The surface covered by this binder is a stretch of β-strands, rich in methionine, leucine and phenylalanine, bordered by loops that carry both aromatic and charged side chains. It belongs to a secretion system C-terminal sorting domain-containing protein from a Cytophagales bacterium, and the binder is a 94-residue miniprotein that lays two helices across it. All structures and binding effects described here come from prediction rather than measurement.

Target sequence: MGPCGSNGSARGIHFEEFAEDLQFTLFPNPAHDLVSLEIANPTSAAYTLTIMGMDGRTIETVVVNASEGSARVQQSISLQALSPGLYFINVTSGKQTLSQMVVKE

Starting binder: DDEEEEEKYLRQEEKYLRISDRYERILERIGRILRRLNRRIRRARRDDADDDERRKLRARADKMYQVYRQFLRQRRRFERQYKRFKRKLQRRRQ

Predicted structure:
Amino acid sequence: MGPCGSNGSARGIHFEEFAEDLQFTLFPNPAHDLVSLEIANPTSAAYTLTIMGMDGRTIETVVVNASEGSARVQQSISLQALSPGLYFINVTSGKQTLSQMVVKE
Amino acid sequence: DDEEEEEKYLRQEEKYLRISDRYERILERIGRILRRLNRRIRRARRDDADDDERRKLRARADKMYQVYRQFLRQRRRFERQYKRFKRKLQRRRQ
């Protein structure tokens, strides 16, 4: 699935099948120039993605729309312009925000 | 059947430990960043740095603190999910 230090399984086992909280995965992590973001079972028509540096600066903001009837949302995020290091990916949907950390190599 | 289910739960426990350790390391790193930003903010105030510089430092600290809180919530949610899973397993084995 993911390499060492990854944020867990992209499409793997869920501990709580009745949970309705926003969840997303990043793969690969670490990444070189491209990281894929995946939201399984989207509950919103749109998600706001923010890439943030360790200094707290917002680098990029992207709005991703969920396709009608889609079982998942997928979005490729280019890290090509970024220096190697650690970054946060924040995903917001209405009342929920989640964060993951990605390592750019 | 019982052997396969036992192996499945042992694998889940290993995943839990790895994910928990990952959260701890992330929270420690953010904590260090926040402490560093707070020291810079205090110095900027003491030294009467210009207003723009102080506003930028505060905004960065606020954003980083929001990320810190999100990881705390995610860890708590993850721990609750795992505890519920473990209780279900224990009841079935009794």
């Amino acid at each position: 699935m993911g390499p060492c230090g990854s944020n867990g399984s992209a499409r793997g086992i869920h501990f709580e099948e009745f949970a309705e909280d926003l969840q997303f995965t990043l793969f690969p992590n670490p990444a070189h120039d491209l990281v894929s973001l995946e939201i399984a079972n989207p509950t919103s028509a749109a998600y706001t993605l923010t890439i943030m540096g360790m200094d707290g600066r917002t680098i990029e903001t992207v709005v991703v729309n969920a396709s009608e009837g889609s079982a998942r949302v997928q979005q490729s995020i280019s890290l090509q312009a970024l220096s190697p290091g650690l970054y946060f990916i924040n995903v917001t949907s209405g009342k929920q925000t989640l964060s993951q950390m990605v390592v750019k190599e | 059947d019982d052997e396969e289910e036992e192996e499945k739960y042992l694998r889940q426990e290993e995943k839990y430990l790895r994910i928990s350790d990952r959260y701890e390391r992330i929270l420690e790193r953010i904590g260090r960043i926040l402490r560093r930003l707070n020291r810079r903010i205090r110095r900027a105030r003491r030294d009467d740095a210009d207003d723009d510089e102080r506003r930028k430092l505060r905004a960065r600290a606020d954003k980083m603190y929001q990320v810190y809180r999100q990881f705390l919530r995610q860890r708590r949610r993850f721990e609750r999910q795992y505890k519920r899973f473990k209780r279900k397993l224990q009841r079935r084995r009794q």

Each variant is built on the current lead, the best design so far, and compared with it. The starting binder is the first lead.

K63E+R77I replaces two basic residues on the binder's second helix. Lys63 hydrogen-bonds to the target's Thr58, and Arg77 forms a salt bridge with the target's Asp21. When the pair is introduced, predicted binding is weakened, and no reliable pose emerges. Isoleucine cannot make a salt bridge and glutamate reverses a charge, so either could be responsible.

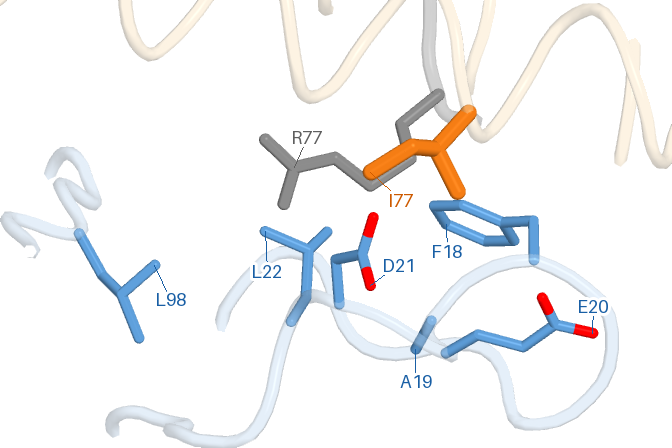
R77I near the target's Phe18, Asp21 and Leu98, with the old side chain gray, the new one orange and target residues blue. Only one of the repeated predictions is pictured each time, with dashes for its possible hydrogen bonds; a bond that most other predictions lack is treated as absent in the text.

V67W+R77H pairs another replacement of Arg77 with one at the binder's Val67, which rests on the target's Met52 and Phe88. This variant shows diminished binding in the prediction, again without a dependable pose. Tryptophan may be too bulky for the space valine fills, while histidine, short and mostly uncharged, is a poor substitute for arginine beside the target's Asp21.

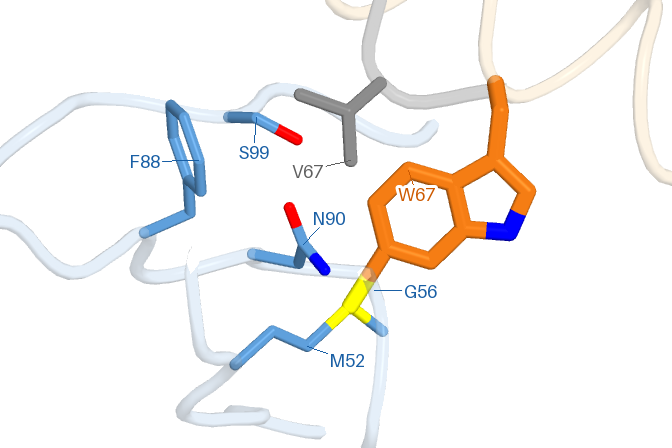
V67W among the target's Met52, Phe88, Asn90 and Ser99.

R29P falls in the binder's first helix, where Arg29 lies against the target's Met54 and Leu86. With it, the modelled association weakens and the binder's placement becomes uncertain. Proline lacks the backbone NH that a helix needs, so it probably distorts the helix as well as removing a long packing side chain.

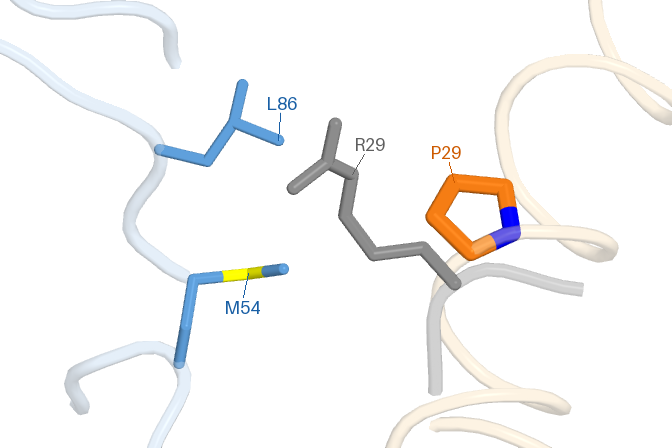
R29P beside the target's Met54 and Leu86.

K63N+F85Y exchanges the lysine bonded to the target's Thr58, along with the binder's Phe85, which has no regular partner. Versus the current lead, this variant is predicted to bind far better, and it becomes the new lead. Asn63 sits against the target's Met52 and hydrogen-bonds to the backbone of Gly56, while the binder's Met64 trades the target's Met52 and Met54 for Gly56. A short amide plausibly suits the exposed backbone of a glycine loop. Tyr85 makes no steady contact here, although its contribution cannot be separated from that of Asn63.

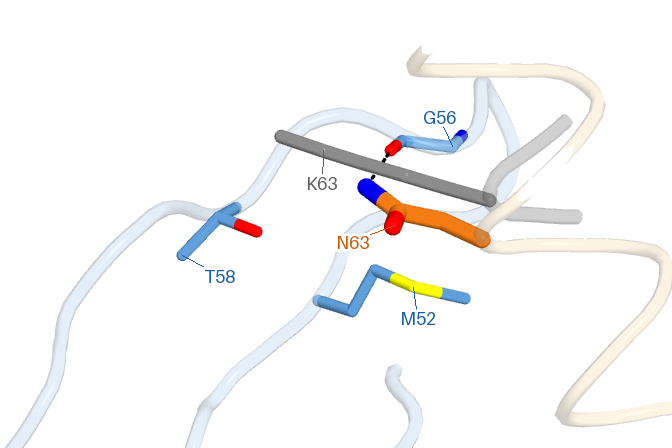
K63N with the target's Met52, Gly56 and Thr58.

Q70I alters a second-helix glutamine that touches the target's Thr97. When it is introduced, computed binding improves, and the substitution is carried forward. The binder shifts, and Ile70 now spans the target's Thr97, Leu98 and Ser99. A branched hydrocarbon probably covers this strand more snugly than a flexible amide does, with no polar group to strip of water.

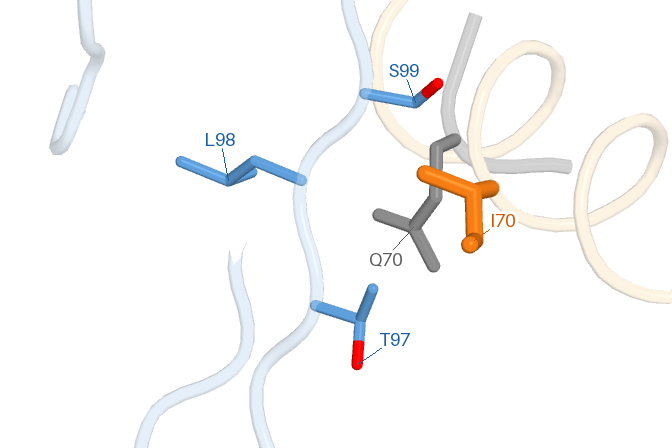
Q70I over the target's Thr97, Leu98 and Ser99.

E5L+V67N changes the binder's Glu5, which has no lasting contact, and the valine resting on the target's Met52 and Phe88. Predicted binding is enhanced, making this variant the current lead. Asn67 keeps both packing partners and adds hydrogen bonds to the target's Asn90 and Ser99. In the adjusted pose, the binder's Arg77 gains contact with the target's Phe18 and recovers its salt bridge to Asp21, and the binder's Phe78 meets the target's Phe15. Leu5 stays off the interface, so asparagine is the likelier, though unproven, cause: it is close to valine in size and can satisfy polar groups at the edge of a hydrophobic patch.

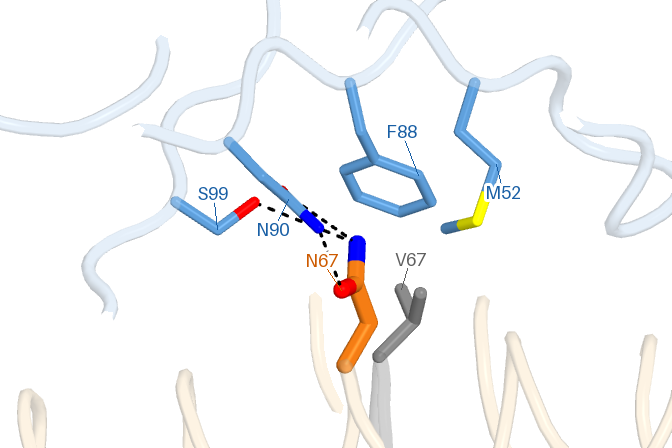
V67N with the target's Met52, Phe88, Asn90 and Ser99.

Q74I replaces a binder glutamine that leans on the target's Leu98 and hydrogen-bonds to the backbone of Ser99. When it is applied, binding is expected to weaken sharply. Ile74 finds no steady partner, the pose moves, and the binder's Arg60, Phe71 and Arg77 lose their respective contacts with the target's Asp55, Gln100 and Phe18. The backbone hydrogen bond probably holds the helix in register. The exchange that helps at position 70 thus does not transfer one turn along, where the amide has a partner.

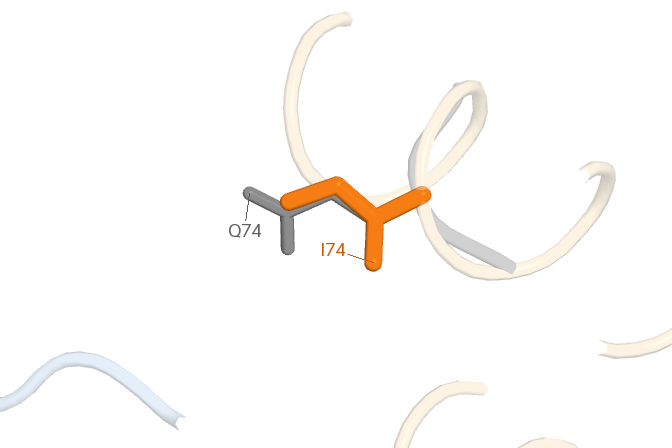
Q74I, with the earlier binder superimposed on the variant's pose.

Y16F removes the hydroxyl from the binder's Tyr16, which contacts the target's Phe15 and Glu17 and hydrogen-bonds to the latter. The variant is predicted to bind about as well as the current lead, which is retained. Phe16 has no consistent contact in the shifted pose, and the binder's Gln81 also leaves the target's Glu17. These interactions may be too exposed to water to contribute much.

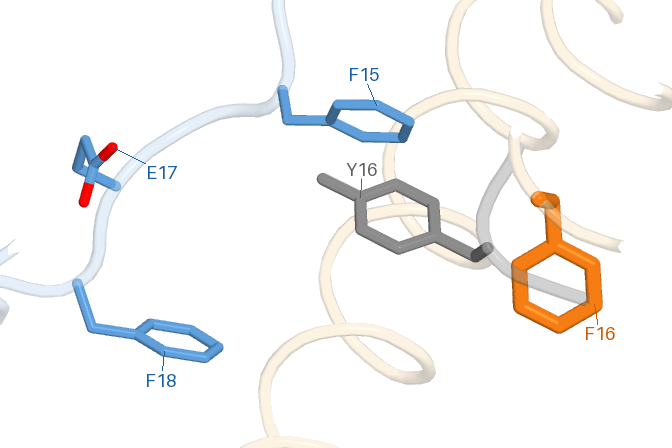
Y16F near the target's Phe15, Glu17 and Phe18.

I30T+K88A changes the binder's Ile30, which packs against the target's Phe88, and the binder's Lys88, which has no regular contact. When both are introduced, modelled binding is greatly weakened. Thr30 only grazes the ring, and Ala88 just brushes the target's Ile13. As the pose shifts, the binder's Met64 trades the target's Gly56 for Met52, and contacts with the target's Phe15 and Glu17 lapse. A smaller, polar side chain against an aromatic face is the more plausible cause.

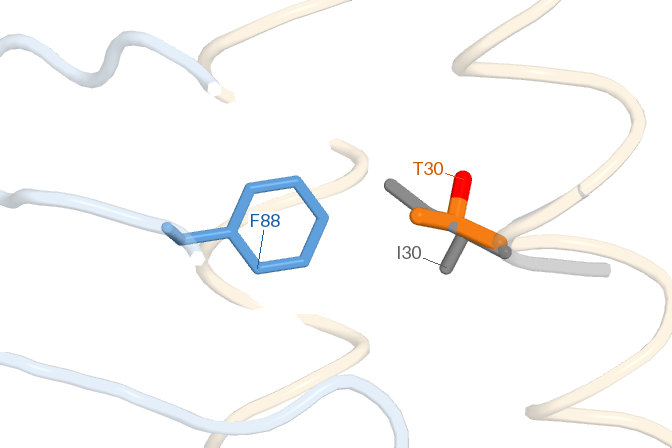
I30T beside the target's Phe88.

R22K+F71L combines a conservative change at the binder's Arg22, which has no steady partner, with one at Phe71, which covers the target's Phe88, Ser99 and Gln100. Computed binding is diminished. Leu71 keeps the target's Phe88 and Ser99 but no longer reaches Gln100, and Lys22 scarcely meets the target's Met101. The shifted binder also loses contacts with the target's Phe15, Asp55 and Leu86. Leucine may be too small to fill the ring's place.

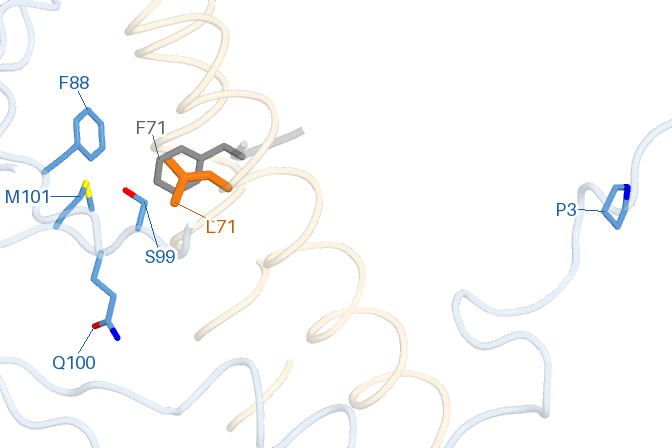
F71L with the target's Phe88, Ser99, Gln100 and Met101.

F71L+R92I makes the same exchange of Phe71, this time with a change at the binder's Arg92, outside the interface. With these applied, predicted binding weakens. The pose shifts, Leu71 again falls short of the target's Gln100, and Ile92 finds no partner. A similar loss with different companion substitutions suggests that the broad aromatic ring matters at position 71.

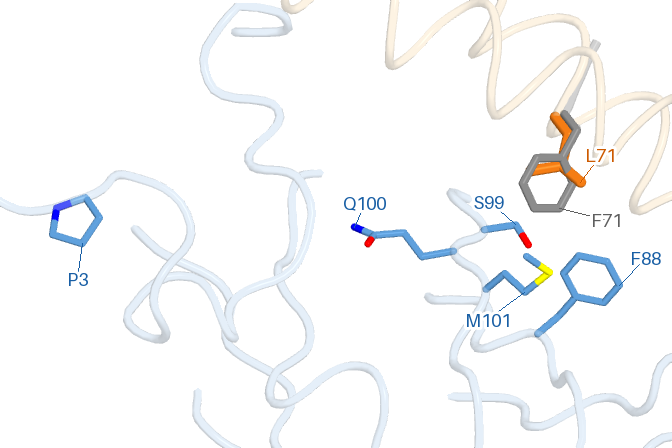
F71L, from F71L+R92I, near the target's Phe88, Ser99 and Gln100.

R58Q+F78Y alters the binder's Arg58, which makes no steady contact, and Phe78, which nestles against the target's Phe15 and Phe18. Versus the current lead, predicted binding is about equal, and the pair is not adopted. Gln58 remains unengaged, while Tyr78 gives up the aromatic packing for a hydrogen bond to the target's Gln23. The binder's Asn67 loses its bond to the target's Ser99, and the binder's Gln81 leaves the target's Glu17 and Phe18. The new bond may offset these losses, though the contacts alone do not explain the tie.

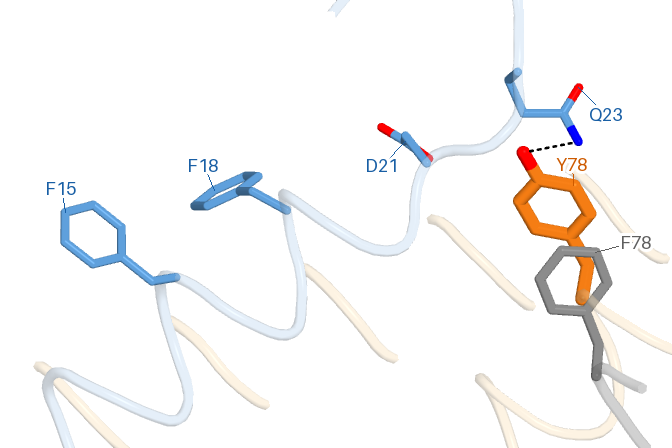
F78Y among the target's Phe15, Phe18, Asp21 and Gln23.

K8R+R58Q involves the binder's Lys8 and Arg58, neither in regular contact with the target. When they are replaced, computed binding is essentially unchanged, and the lead stands. The pose shifts, but neither new side chain engages the target, as might be expected for polar exchanges away from the interface.

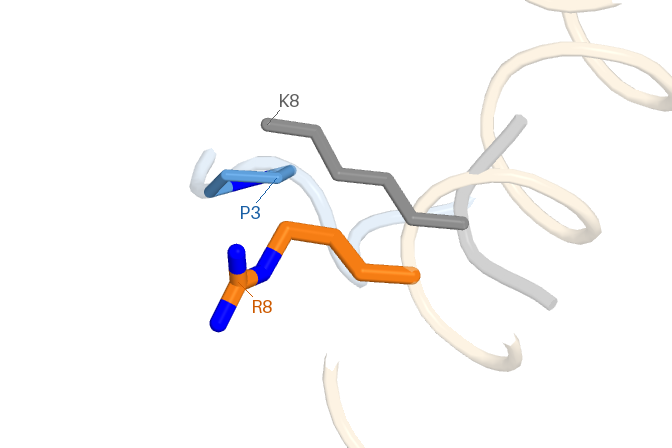
K8R, with the target's Pro3.

R29I+I30T changes neighbors on the binder's first helix: Arg29, lying on the target's Met54 and Leu86, and Ile30, on the target's Phe88. Predicted binding is greatly diminished. Ile29 makes only glancing contact with the target's Met54, Leu86 and Met101. Thr30 still reaches the target's Phe88, but the binder's Asn67 slips off that ring, and its Phe71 and Arg77 lose the target's Gln100 and Phe18. Both replacements are smaller and may undermine the helix's seating. I30T now features in two large losses, though never alone.

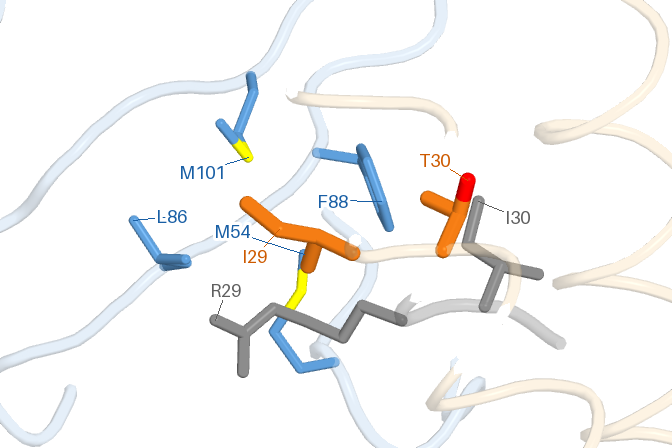
R29I and I30T facing the target's Met54, Leu86, Phe88 and Met101.

L37K+R92I replaces the binder's Leu37, which just skims the target's Asp55, and the unengaged Arg92. With this pair, binding is expected to persist at about the same level, so the lead is kept. Lys37 lies against Asp55 and hydrogen-bonds to its backbone, and the binder's Arg60 turns its packing on that aspartate into a salt bridge. Ile92 stays clear. Meanwhile the binder's Arg77 and Phe78 lose the target's Phe18 and Phe15, so gains at one loop may be cancelled at the other.

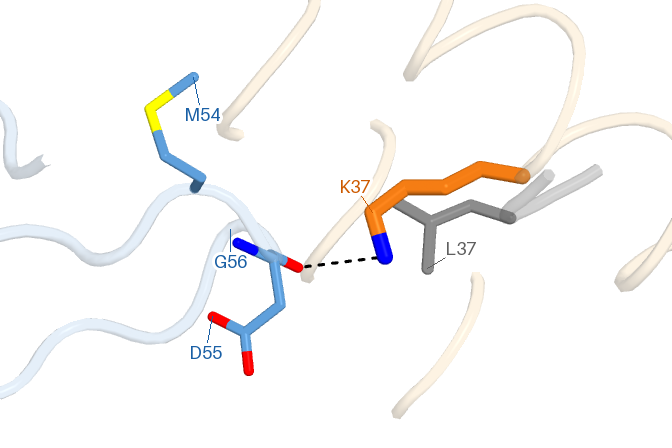
L37K beside the target's Met54, Asp55 and Gly56.

R22K+N63I changes the binder's unpartnered Arg22 and its Asn63, which touches the target's Met52 and bonds to the Gly56 backbone. Versus the current lead, the variant is predicted to bind far worse, and it has no trustworthy pose. Isoleucine's side chain cannot hydrogen-bond, and its branching may crowd the loop. This fits an important role for Asn63, although R22K may share the responsibility.

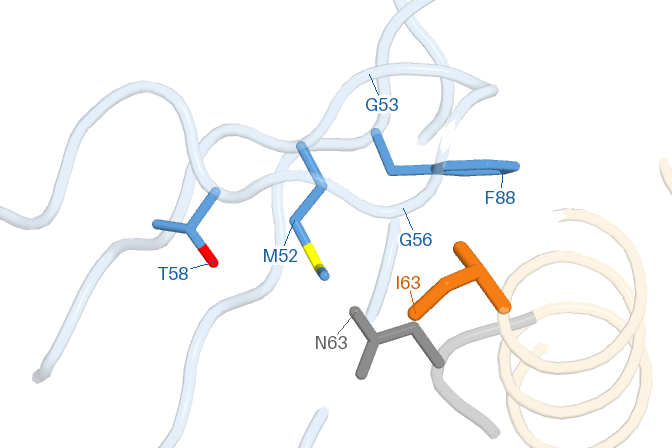
N63I near the target's Met52, Gly56 and Thr58.

R29W puts a large aromatic residue where the binder's arginine lies across the target's Met54 and Leu86. When it is introduced, predicted binding is severely weakened, and the binder cannot be placed with confidence. Together with the proline and isoleucine variants, this suggests that hydrophobicity is not enough here. Arginine's flexible, helix-friendly chain can lie along a nonpolar surface while leaving its charge in water.

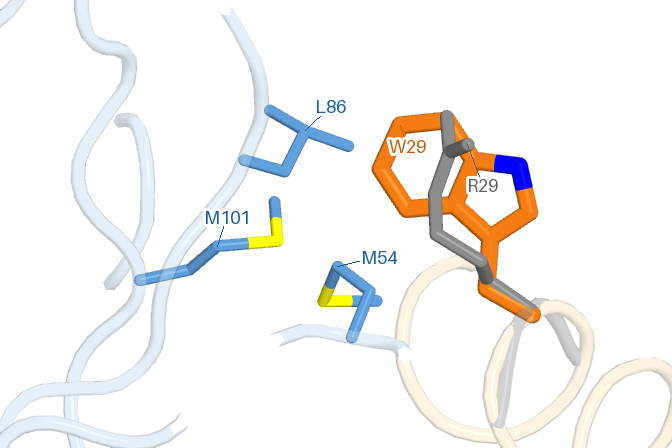
R29W near the target's Met54, Leu86 and Met101, with the variant superimposed on the earlier design's pose.

I26K substitutes a first-helix isoleucine that rests on the target's Met101. Modelled binding is diminished. The binder adopts a different pose, in which Lys26 has no lasting contact. A charge is probably costly to bury against methionine, whereas isoleucine offers a matching nonpolar surface.

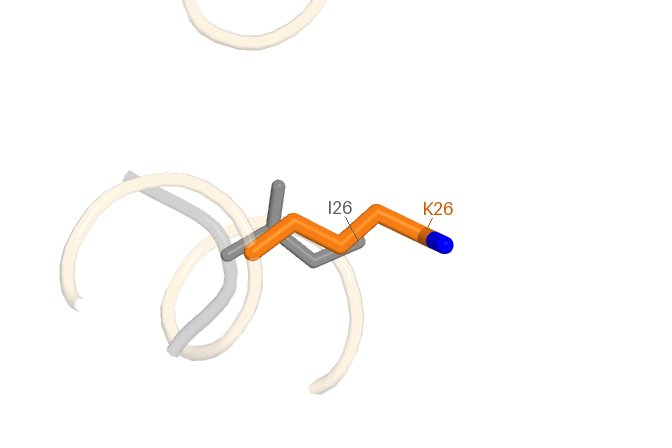
I26K, with the earlier binder overlaid on the variant's pose.

Q81N shortens the binder's Gln81, which touches the target's Glu17 and Phe18. When it is applied, predicted binding holds roughly steady, and the lead is not replaced. Asn81 keeps Phe18 and hydrogen-bonds to the target's Asp21. The binder's Arg77 loses both of those residues, including the salt bridge, and its Phe78 leaves the target's Phe15. One partner for Asp21 appears to stand in for another.

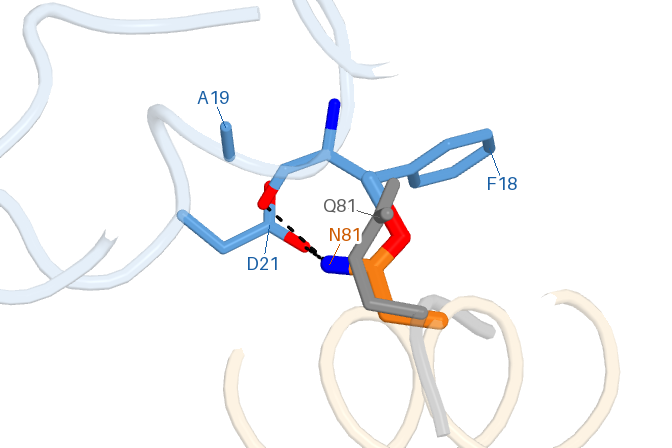
Q81N near the target's Phe18, Ala19 and Asp21, with the earlier binder superimposed on the variant's pose.

The best design overall carries E5L+K63N+V67N+Q70I+F85Y. It is predicted to bind far better than the starting binder, with a confidently modelled interface in which its Tyr85 also hydrogen-bonds to the target's Glu17.

Final binder: DDEELEEKYLRQEEKYLRISDRYERILERIGRILRRLNRRIRRARRDDADDDERRKLRARADNMYQNYRIFLRQRRRFERQYKRYKRKLQRRRQ

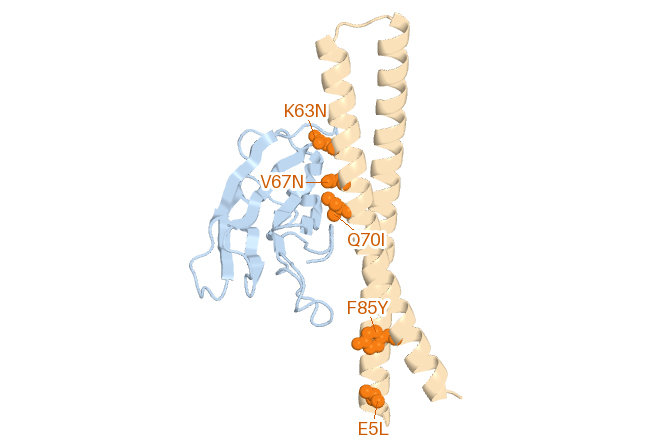
The final complex, with the target pale blue, the binder pale orange and the side chains that differ from the start as orange spheres.

For this target, the predictions favor close nonpolar packing on the strands, held in place by well-positioned amides. The binder's Ile30 and aromatic Phe71 cover the target's Phe88, its Ile26 meets the target's Met101, and its Ile70 lies along the target's Thr97 to Ser99. A long, flexible arginine at binder position 29 suits the target's Met54 and Leu86. The favored amides are Asn63 for the target's Gly56 backbone, Asn67 for its Asn90 and Ser99, and Gln74 for its Ser99 backbone, although both asparagines arrive with companion substitutions.

Contacts with the target's loop from Phe15 to Asp21 appear more negotiable: conservative changes at binder positions 16, 78 and 81 are tolerated, though both variants that replace Arg77 fare worse. The predictions argue against isoleucine in place of the backbone-bonding amides, proline or tryptophan at binder position 29, a charge at 26 and, less directly, great bulk at 67 or smaller side chains at 30 and 71.